Mutations in a minibinder against an Arthrobacter Hpt domain-containing protein

The target is an Hpt domain-containing protein from Arthrobacter, possibly a single domain of it: MQQPILDRAAFSRLVTNLGSFERAASAVSDFTFRLDERILLIEHTVDGSDDHAWRSAVQGLRTAAATAGAGRIAATAAMLLEPGARDAHTARGLIDQLRSDGRVFTLAHSALREELAFASELTSRRRP

The starting design is a 71-residue minibinder: DDDDDDIDDSASYIYKRDKSRELMRLAEQLANADDPEEKEEIIKQIEDVVEDLGNPEFASQFEEVVEALRN

In silico complex, binder last:
């Protein structure tokens, strides 16, 4: 069972928790803005001797992605936490997937934002 | 009885809402595709939708998607 690139329910929860669509959208933008930095940290720690640093970096990404509604990214991060996944060849494949999925997620979220903005305008214009 | 913005606004917003929804679904299909030829077909469909919408932000983000997938 594949996790979605964008989890609409997670975004809806973010809107509720933060109190507005704009605040939720800003939080997701912060996630996408910092995604490359998080991936670089995972890359930097994968070949090192500090398993805790690597696991902490991956868990940080997993948590941030789940909050932002990036379900597929969160699932890939979870795979990186499985035994044996830290193997440099295996981890590199998953890290490459994180990068491409990050770009697809950014496009998907922008599309969702526009869809909801136009839907809101249609509702607003029809009320009078 | 003229080309007033009222008609264009409503139809345009419905069209753009539906196209934005299509873009999101295509992005999901792209993420799930494993076959390179299937990916390329989906990329072409996304390109058409992005061009249709005319949003520079989508165009920029789409170029980054293509770059990431070219390896």
């Amino acid at each position: 069972m594949q996790q979605p690139i964008l989890d609409r329910a997670a975004f809806s929860r973010l809107v509720t928790n933060l109190g507005s669509f704009e605040r939720a959208a800003s939080a997701v933008s912060d996630f996408t803005f910092r995604l490359d930095e998080r991936i670089l940290l995972i890359e930097h720690t994968v070949d090192g001797s500090d398993d805790h640093a690597w696991r902490s970096a991956v868990q940080g990404l997993r948590t941030a992605a789940a909050t932002a509604g990036a379900g597929r990214i969160a699932a890939t991060a979870a795979m990186l936490l499985e035994p044996g996944a830290r193997d440099a060849h295996t981890a590199r494949g998953l890290i490459d997937q994180l990068r491409s999925d990050g770009r697809v997620f950014t496009l998907a979220h922008s599309a969702l934002r526009e869809e909801l903005a136009f839907a809101s305008e249609l509702t607003s214009r029809r009320r009078p | 009885d003229d080309d007033d913005d009222d008609i264009d606004d409503s139809a345009s917003y419905i069209y753009k809402r539906d196209k934005s929804r299509e873009l999101m679904r295509l992005a999901e299909q792209l993420a799930n595709a494993d076959d390179p030829e299937e990916k390329e077909e989906i990329i072409k469909q996304i390109e058409d939708v992005v061009e249709d919408l005319g949003n520079p932000e989508f165009a920029s983000q789409f170029e980054e998607v293509v770059e990431a997938l070219r390896n």

The site runs along a target helix from about S100 to R125 and takes in R72 and the N-terminal residues around P4, I5 and R8. Nonpolar side chains such as L107, A111, L112, F118 and L122 lie among charged ones such as R103, E114 and E115. The binder covers this surface with helices 1 and 3. All structures and binding effects are computed, and no binder was made or tested. Each step is compared with the reference, the best design up to that point.

Step 1. K16->Y + Q61->D alters both helices. Binder K16 lies against target F118, while binder Q61 touches T106 and L107 and hydrogen-bonds to S110. With the pair in place, predicted binding falls sharply. The variant has no reliable pose, so its contacts cannot be read. A short, charged aspartate may fit poorly beside L107, or tyrosine may crowd F118, but the two effects cannot be separated. The starting design remains the reference.

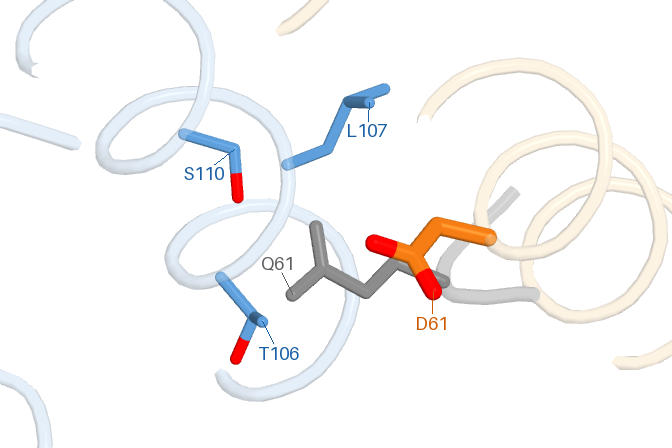
Q61->D beside target T106, L107 and S110, with the old side chain gray, the new one orange and target residues blue, as in every close-up. Dashes in these pictures mark polar contacts in a single prediction; the text counts only contacts that most of the models share.

Step 2. N32->Q lengthens an amide side chain on binder helix 1 that hydrogen-bonds to target R72. Here the mutation raises predicted binding. Q32 rests against target Q2 and hydrogen-bonds to the backbone of Q3, while binder A31 stops packing against R72. The extra methylene probably lets the amide reach the target's N-terminal segment. This variant becomes the reference.

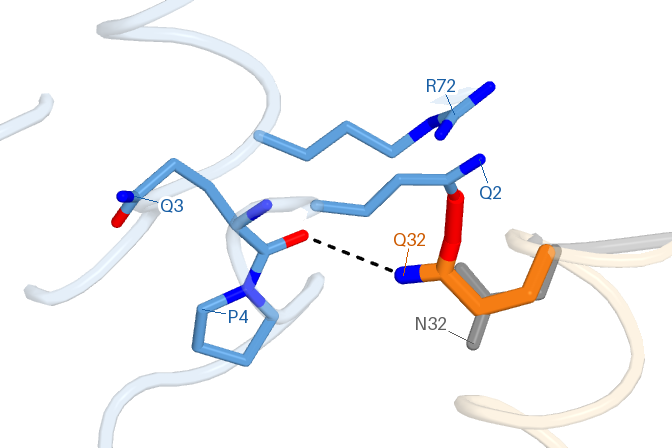
N32->Q with target Q2, Q3, P4 and R72.

Step 3. L69->V shortens a helix 3 residue that only grazes target S100. Under this mutation, the computed affinity does not move appreciably. V69 has no persistent contact with the target, which suggests that the leucine contributes little at this edge. The reference is unchanged.

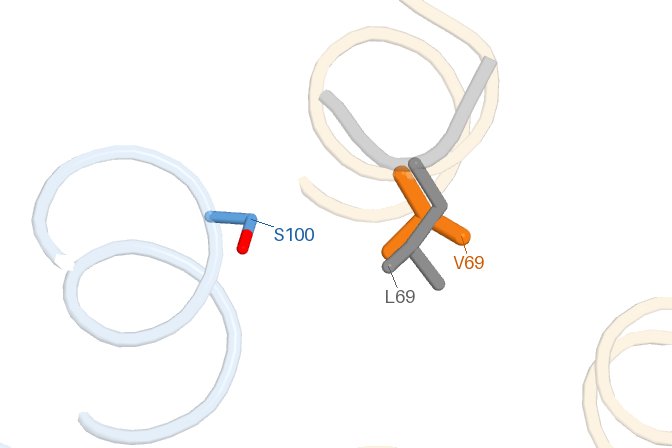
L69->V near target S100.

Step 4. L23->R + A31->M enlarges two helix 1 residues. Binder L23 sits against target L107 and A111, and binder A31 touches I5 and hydrogen-bonds through its backbone to R72. With both in place, modelled binding drops steeply. No trustworthy pose emerges. Arginine would bring a charge onto a nonpolar patch, and methionine may be too large for the space beside I5, so either could be responsible. Neither is kept.

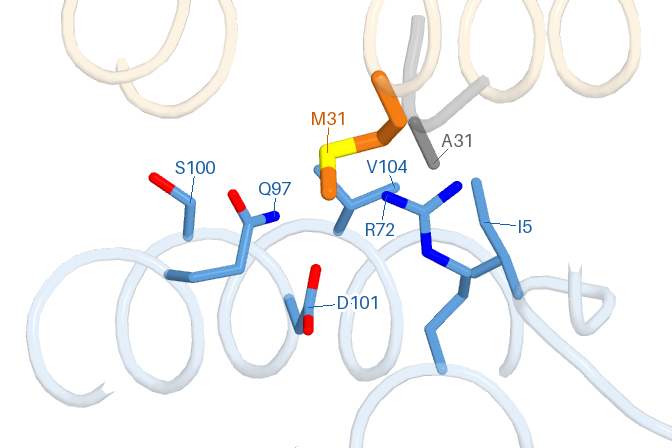
A31->M among target I5, R72, Q97, S100, D101 and V104.

Step 5. D9->Y puts an aromatic ring near the start of helix 1, where the aspartate of the reference only brushes target R125. Here the mutation keeps predicted binding about steady. Y9 is just as marginal against R125, so the ring apparently finds no useful surface to cover. The reference keeps D9.

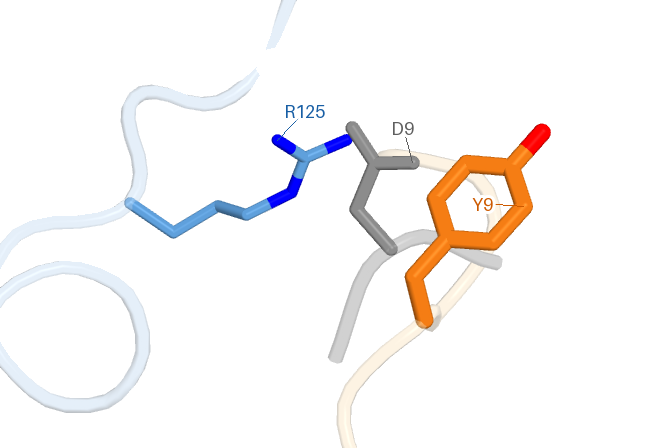
D9->Y near target R125.

Step 6. D9->N + F58->L neutralizes the same aspartate and shrinks a helix 3 residue that lies across target L107, S110, A111 and E114. Under this pair, the expected affinity is essentially unchanged. N9 still only skims R125, L58 retains S110 alone, and binder Q32 loses its hydrogen bond to the Q3 backbone. The contacts do not explain why these losses cost so little. The variant is not adopted.

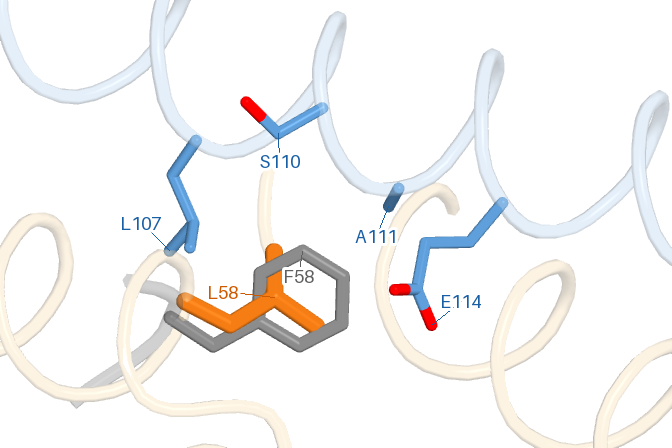
F58->L with target L107, S110, A111 and E114.

Step 7. A31->D + Q32->E places adjacent acids on helix 1. Binder A31 touches target I5 and makes the backbone hydrogen bond to R72, and binder Q32 engages Q2 and the Q3 backbone. With these acids in place, predicted binding falls a long way. The binder's placement becomes uncertain. One plausible cause is a carboxylate forced against nonpolar I5 and near target D101, although E32 may share the blame. The reference stands.

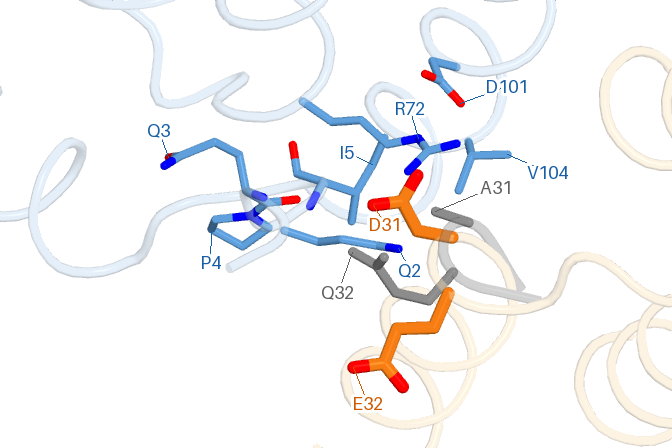
A31->D + Q32->E, laid onto the earlier design's pose, with target Q2, Q3, P4, I5, R72, D101 and V104.

Step 8. M24->E + E28->H alters consecutive turns of helix 1. Binder M24 contacts target R8, A111 and L112, while binder E28 lies on P4 and I5 and hydrogen-bonds to the I5 backbone. Here the pair lowers computed binding substantially. E24 makes only glancing contact with L6, A108 and A111, and H28 touches I5 without the hydrogen bond. Binder R17 also leaves A119 and L122, and Q32 leaves Q2. A charge on a nonpolar patch and the missing backbone bond could each loosen the helix. Both mutations are discarded.

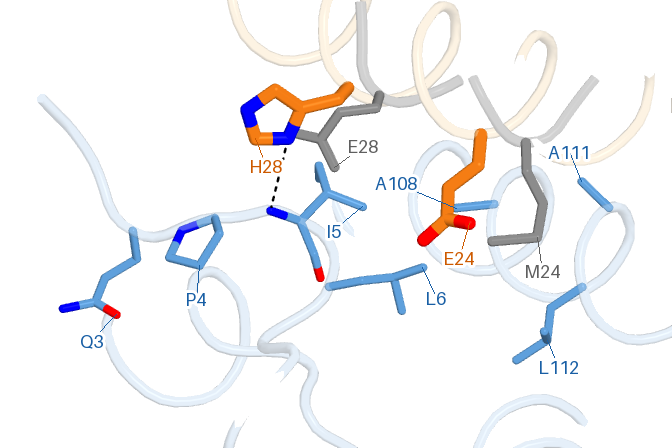
M24->E + E28->H with target Q3, P4, I5, L6, A108, A111 and L112.

Step 9. K16->R exchanges one long basic side chain for another at the binder position that rests on target F118. Under this mutation, the predicted affinity stays about where it was. R16 keeps the F118 contact, while binder A68 loses one with R103. Either side chain can presumably lay its aliphatic stem against the ring. The reference retains K16.

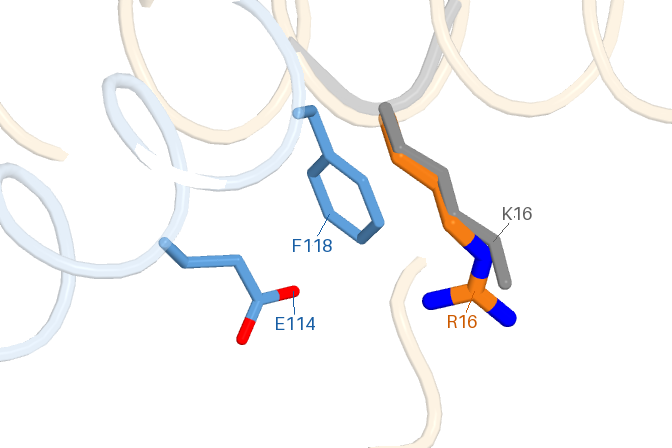
K16->R with target E114 and F118.

Step 10. D6->A + V65->L changes the binder's N-terminal loop and helix 3. In the reference, binder D6 forms a salt bridge with target R125, and binder V65 fits against R103, V104 and L107. With the pair in place, modelled binding falls. A6 hardly reaches R125, and L65 keeps R103 and V104 but loses L107. Binder Q61 also parts from L107, A68 from S100 and Q32 from Q2. The larger leucine may displace helix 3, though the lost salt bridge could also contribute. Neither mutation is carried forward.

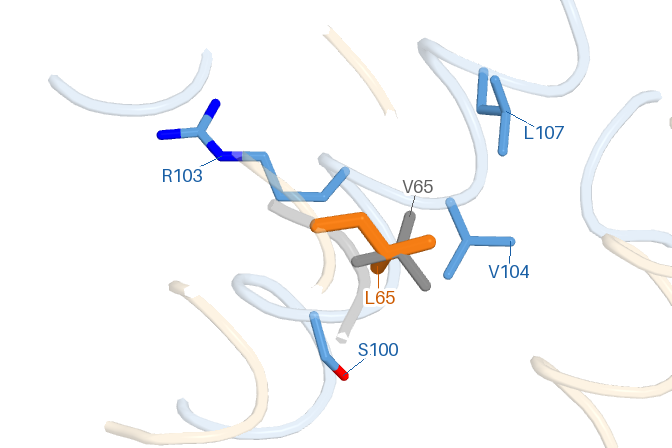
V65->L with target S100, R103, V104 and L107.

Step 11. Y13->T + M24->I introduces two beta-branched residues into helix 1. Binder Y13 touches target F118, E121, L122 and R125, and binder M24 touches R8, A111 and L112. Here the pair raises predicted binding. T13 keeps F118, E121 and L122, I24 keeps A111 and L112, and binder R17 gains F118. The contacts of these two positions with R125 and R8 disappear, as do binder A27's contact with A108 and Q32's hydrogen bond to Q3. Compact side chains may seat the helix better on the nonpolar surface, but the gain cannot be assigned to either one. Both join Q32 in the new reference.

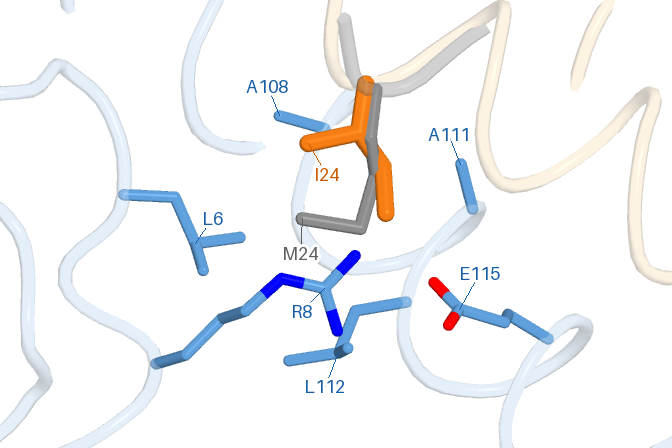
M24->I with target L6, R8, A108, A111, L112 and E115.

Step 12. D5->N + E64->Q converts two acids to amides. Binder D5, in the N-terminal loop, scarcely meets target R125, while E64 on helix 3 lies against R103 and forms a salt bridge with it. Under this pair, the computed affinity shows no real shift. N5 has no lasting target contact, and Q64 stays against R103 without the salt bridge. The charge pairing therefore appears dispensable, at least with an amide in its place. The reference is retained.

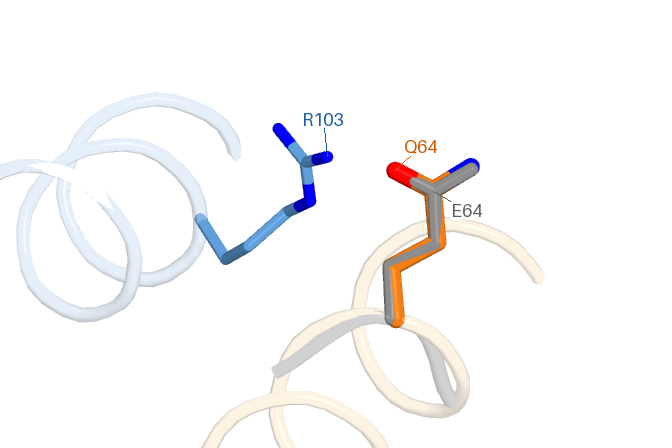
E64->Q beside target R103.

Step 13. Q32->D + F58->L revisits two binder positions. Q32 now makes only slight contact with target Q3 and R72, and F58 covers L107, S110, A111 and E114. With both mutations in place, predicted binding stays about level. D32 forms a salt bridge with R72, and L58 holds only L107 and S110. Binder E28 gains a hydrogen bond to the L6 backbone, A31 packs against R72 again, and R21 is no longer close to the like charge of target R8. These gains may offset the smaller side chain at 58, although leucine is also tolerated in step 6. The reference does not change.

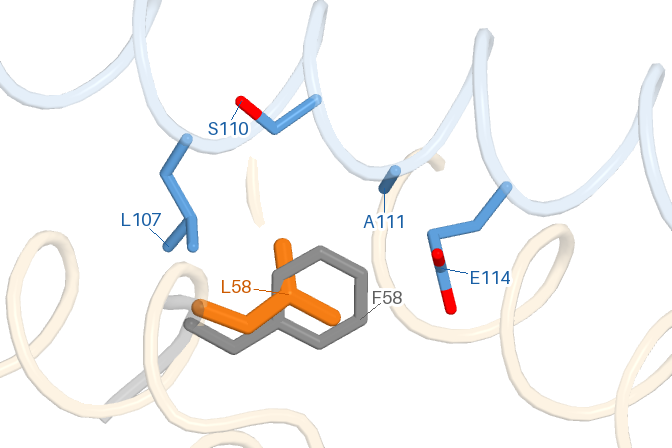
F58->L shown with target L107, S110, A111 and E114.

Step 14. S10->E + L69->V alters two peripheral binder residues, which lightly touch target L122 and S100, respectively. Here the pair keeps expected binding roughly steady. E10 forms a salt bridge with target R126, and V69 again has no stable contact. An exposed ion pair near the end of the target chain probably adds little, since water competes for both charges. Neither mutation is kept.

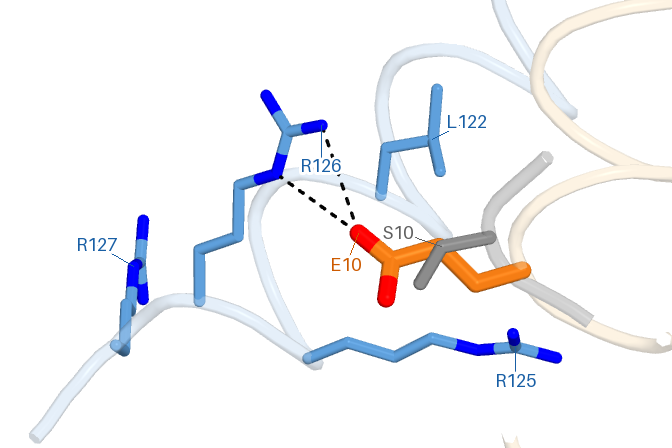
S10->E with target L122, R125, R126 and R127.

Step 15. E64->I puts a branched hydrocarbon in place of the binder glutamate that packs and pairs with target R103. Under this mutation, the predicted affinity moves downward. I64 still touches R103, but binder F58 loses L107, and Q61 loses both T106 and L107. Glutamine also gives up the salt bridge in step 12 without evident cost, so the likelier cause is that isoleucine's shape or lack of polarity disturbs the seating of helix 3. The reference keeps E64.

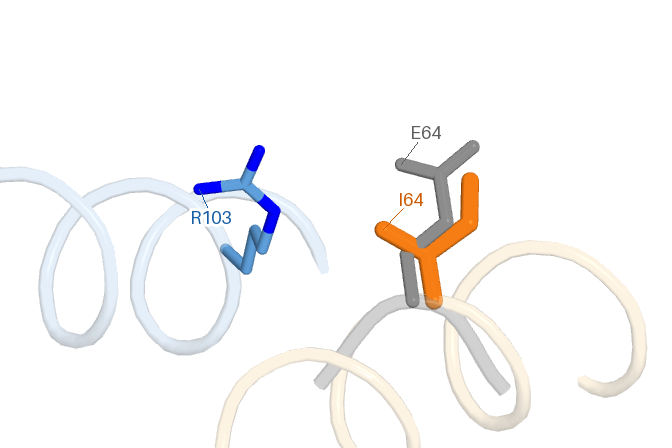
E64->I beside target R103.

Step 16. D6->A + E28->M removes two binder acids. D6 has no consistent target contact in the current reference, whereas E28 lies on P4 and I5 and hydrogen-bonds to the I5 backbone. With the pair in place, modelled binding falls sharply. A6 remains unengaged, and M28 touches I5 and L6 but makes no hydrogen bond. Binder R17 gains E115, and F58 loses L107. As in step 8, a large decline accompanies loss of the I5 backbone bond, which points to E28, though neither step isolates it. The variant is set aside.

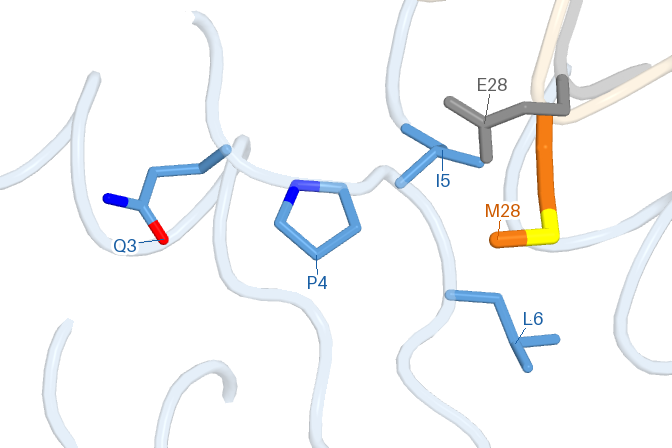
E28->M with target Q3, P4, I5 and L6.

The best design overall comes from step 11 and carries Y13->T + M24->I + N32->Q. It has a confidently modelled interface and is predicted to bind far better than the starting design.

Its sequence is: DDDDDDIDDSASTIYKRDKSRELIRLAEQLAQADDPEEKEEIIKQIEDVVEDLGNPEFASQFEEVVEALRN

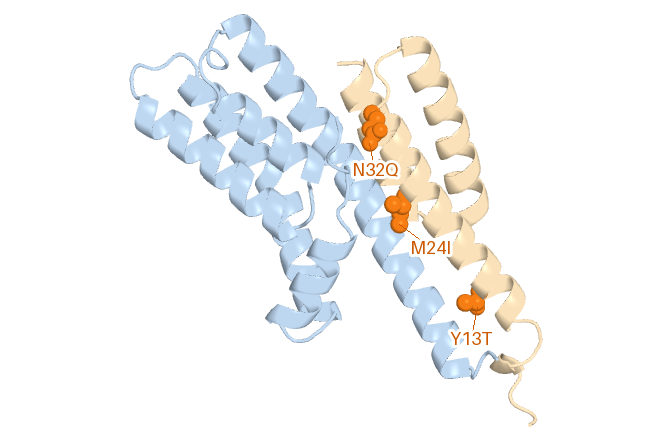
The whole final complex, with the target pale blue, the binder pale orange and the side chains that differ from the start as orange spheres.

Against this target, the predictions favor compact, uncharged side chains on the nonpolar face of the long helix. Binder L23 and I24 cover target L107, A111 and L112, while T13 and I14 meet L122, and T13 and the long side chains of K16 and R17 meet F118. Arginine serves as well as lysine at 16. At the other end of helix 1, the favored residues are a glutamate at 28 that hydrogen-bonds to the target I5 backbone, a small alanine at 31, and glutamine over asparagine at 32. On helix 3, Q61 hydrogen-bonds to target S110, V65 fits against V104 and L107, and position 64 suits glutamate or glutamine beside R103. Position 58 accepts phenylalanine or leucine.

The predictions disfavor isoleucine at 64. They also argue against charge at 23, 24 or 61, larger residues at 31 or 65, tyrosine at 16 and loss of the hydrogen bond at 28, although all of that evidence comes from paired mutations. The changes tried at peripheral binder positions 5, 9, 10 and 69, including an added salt bridge, bring no predicted gain.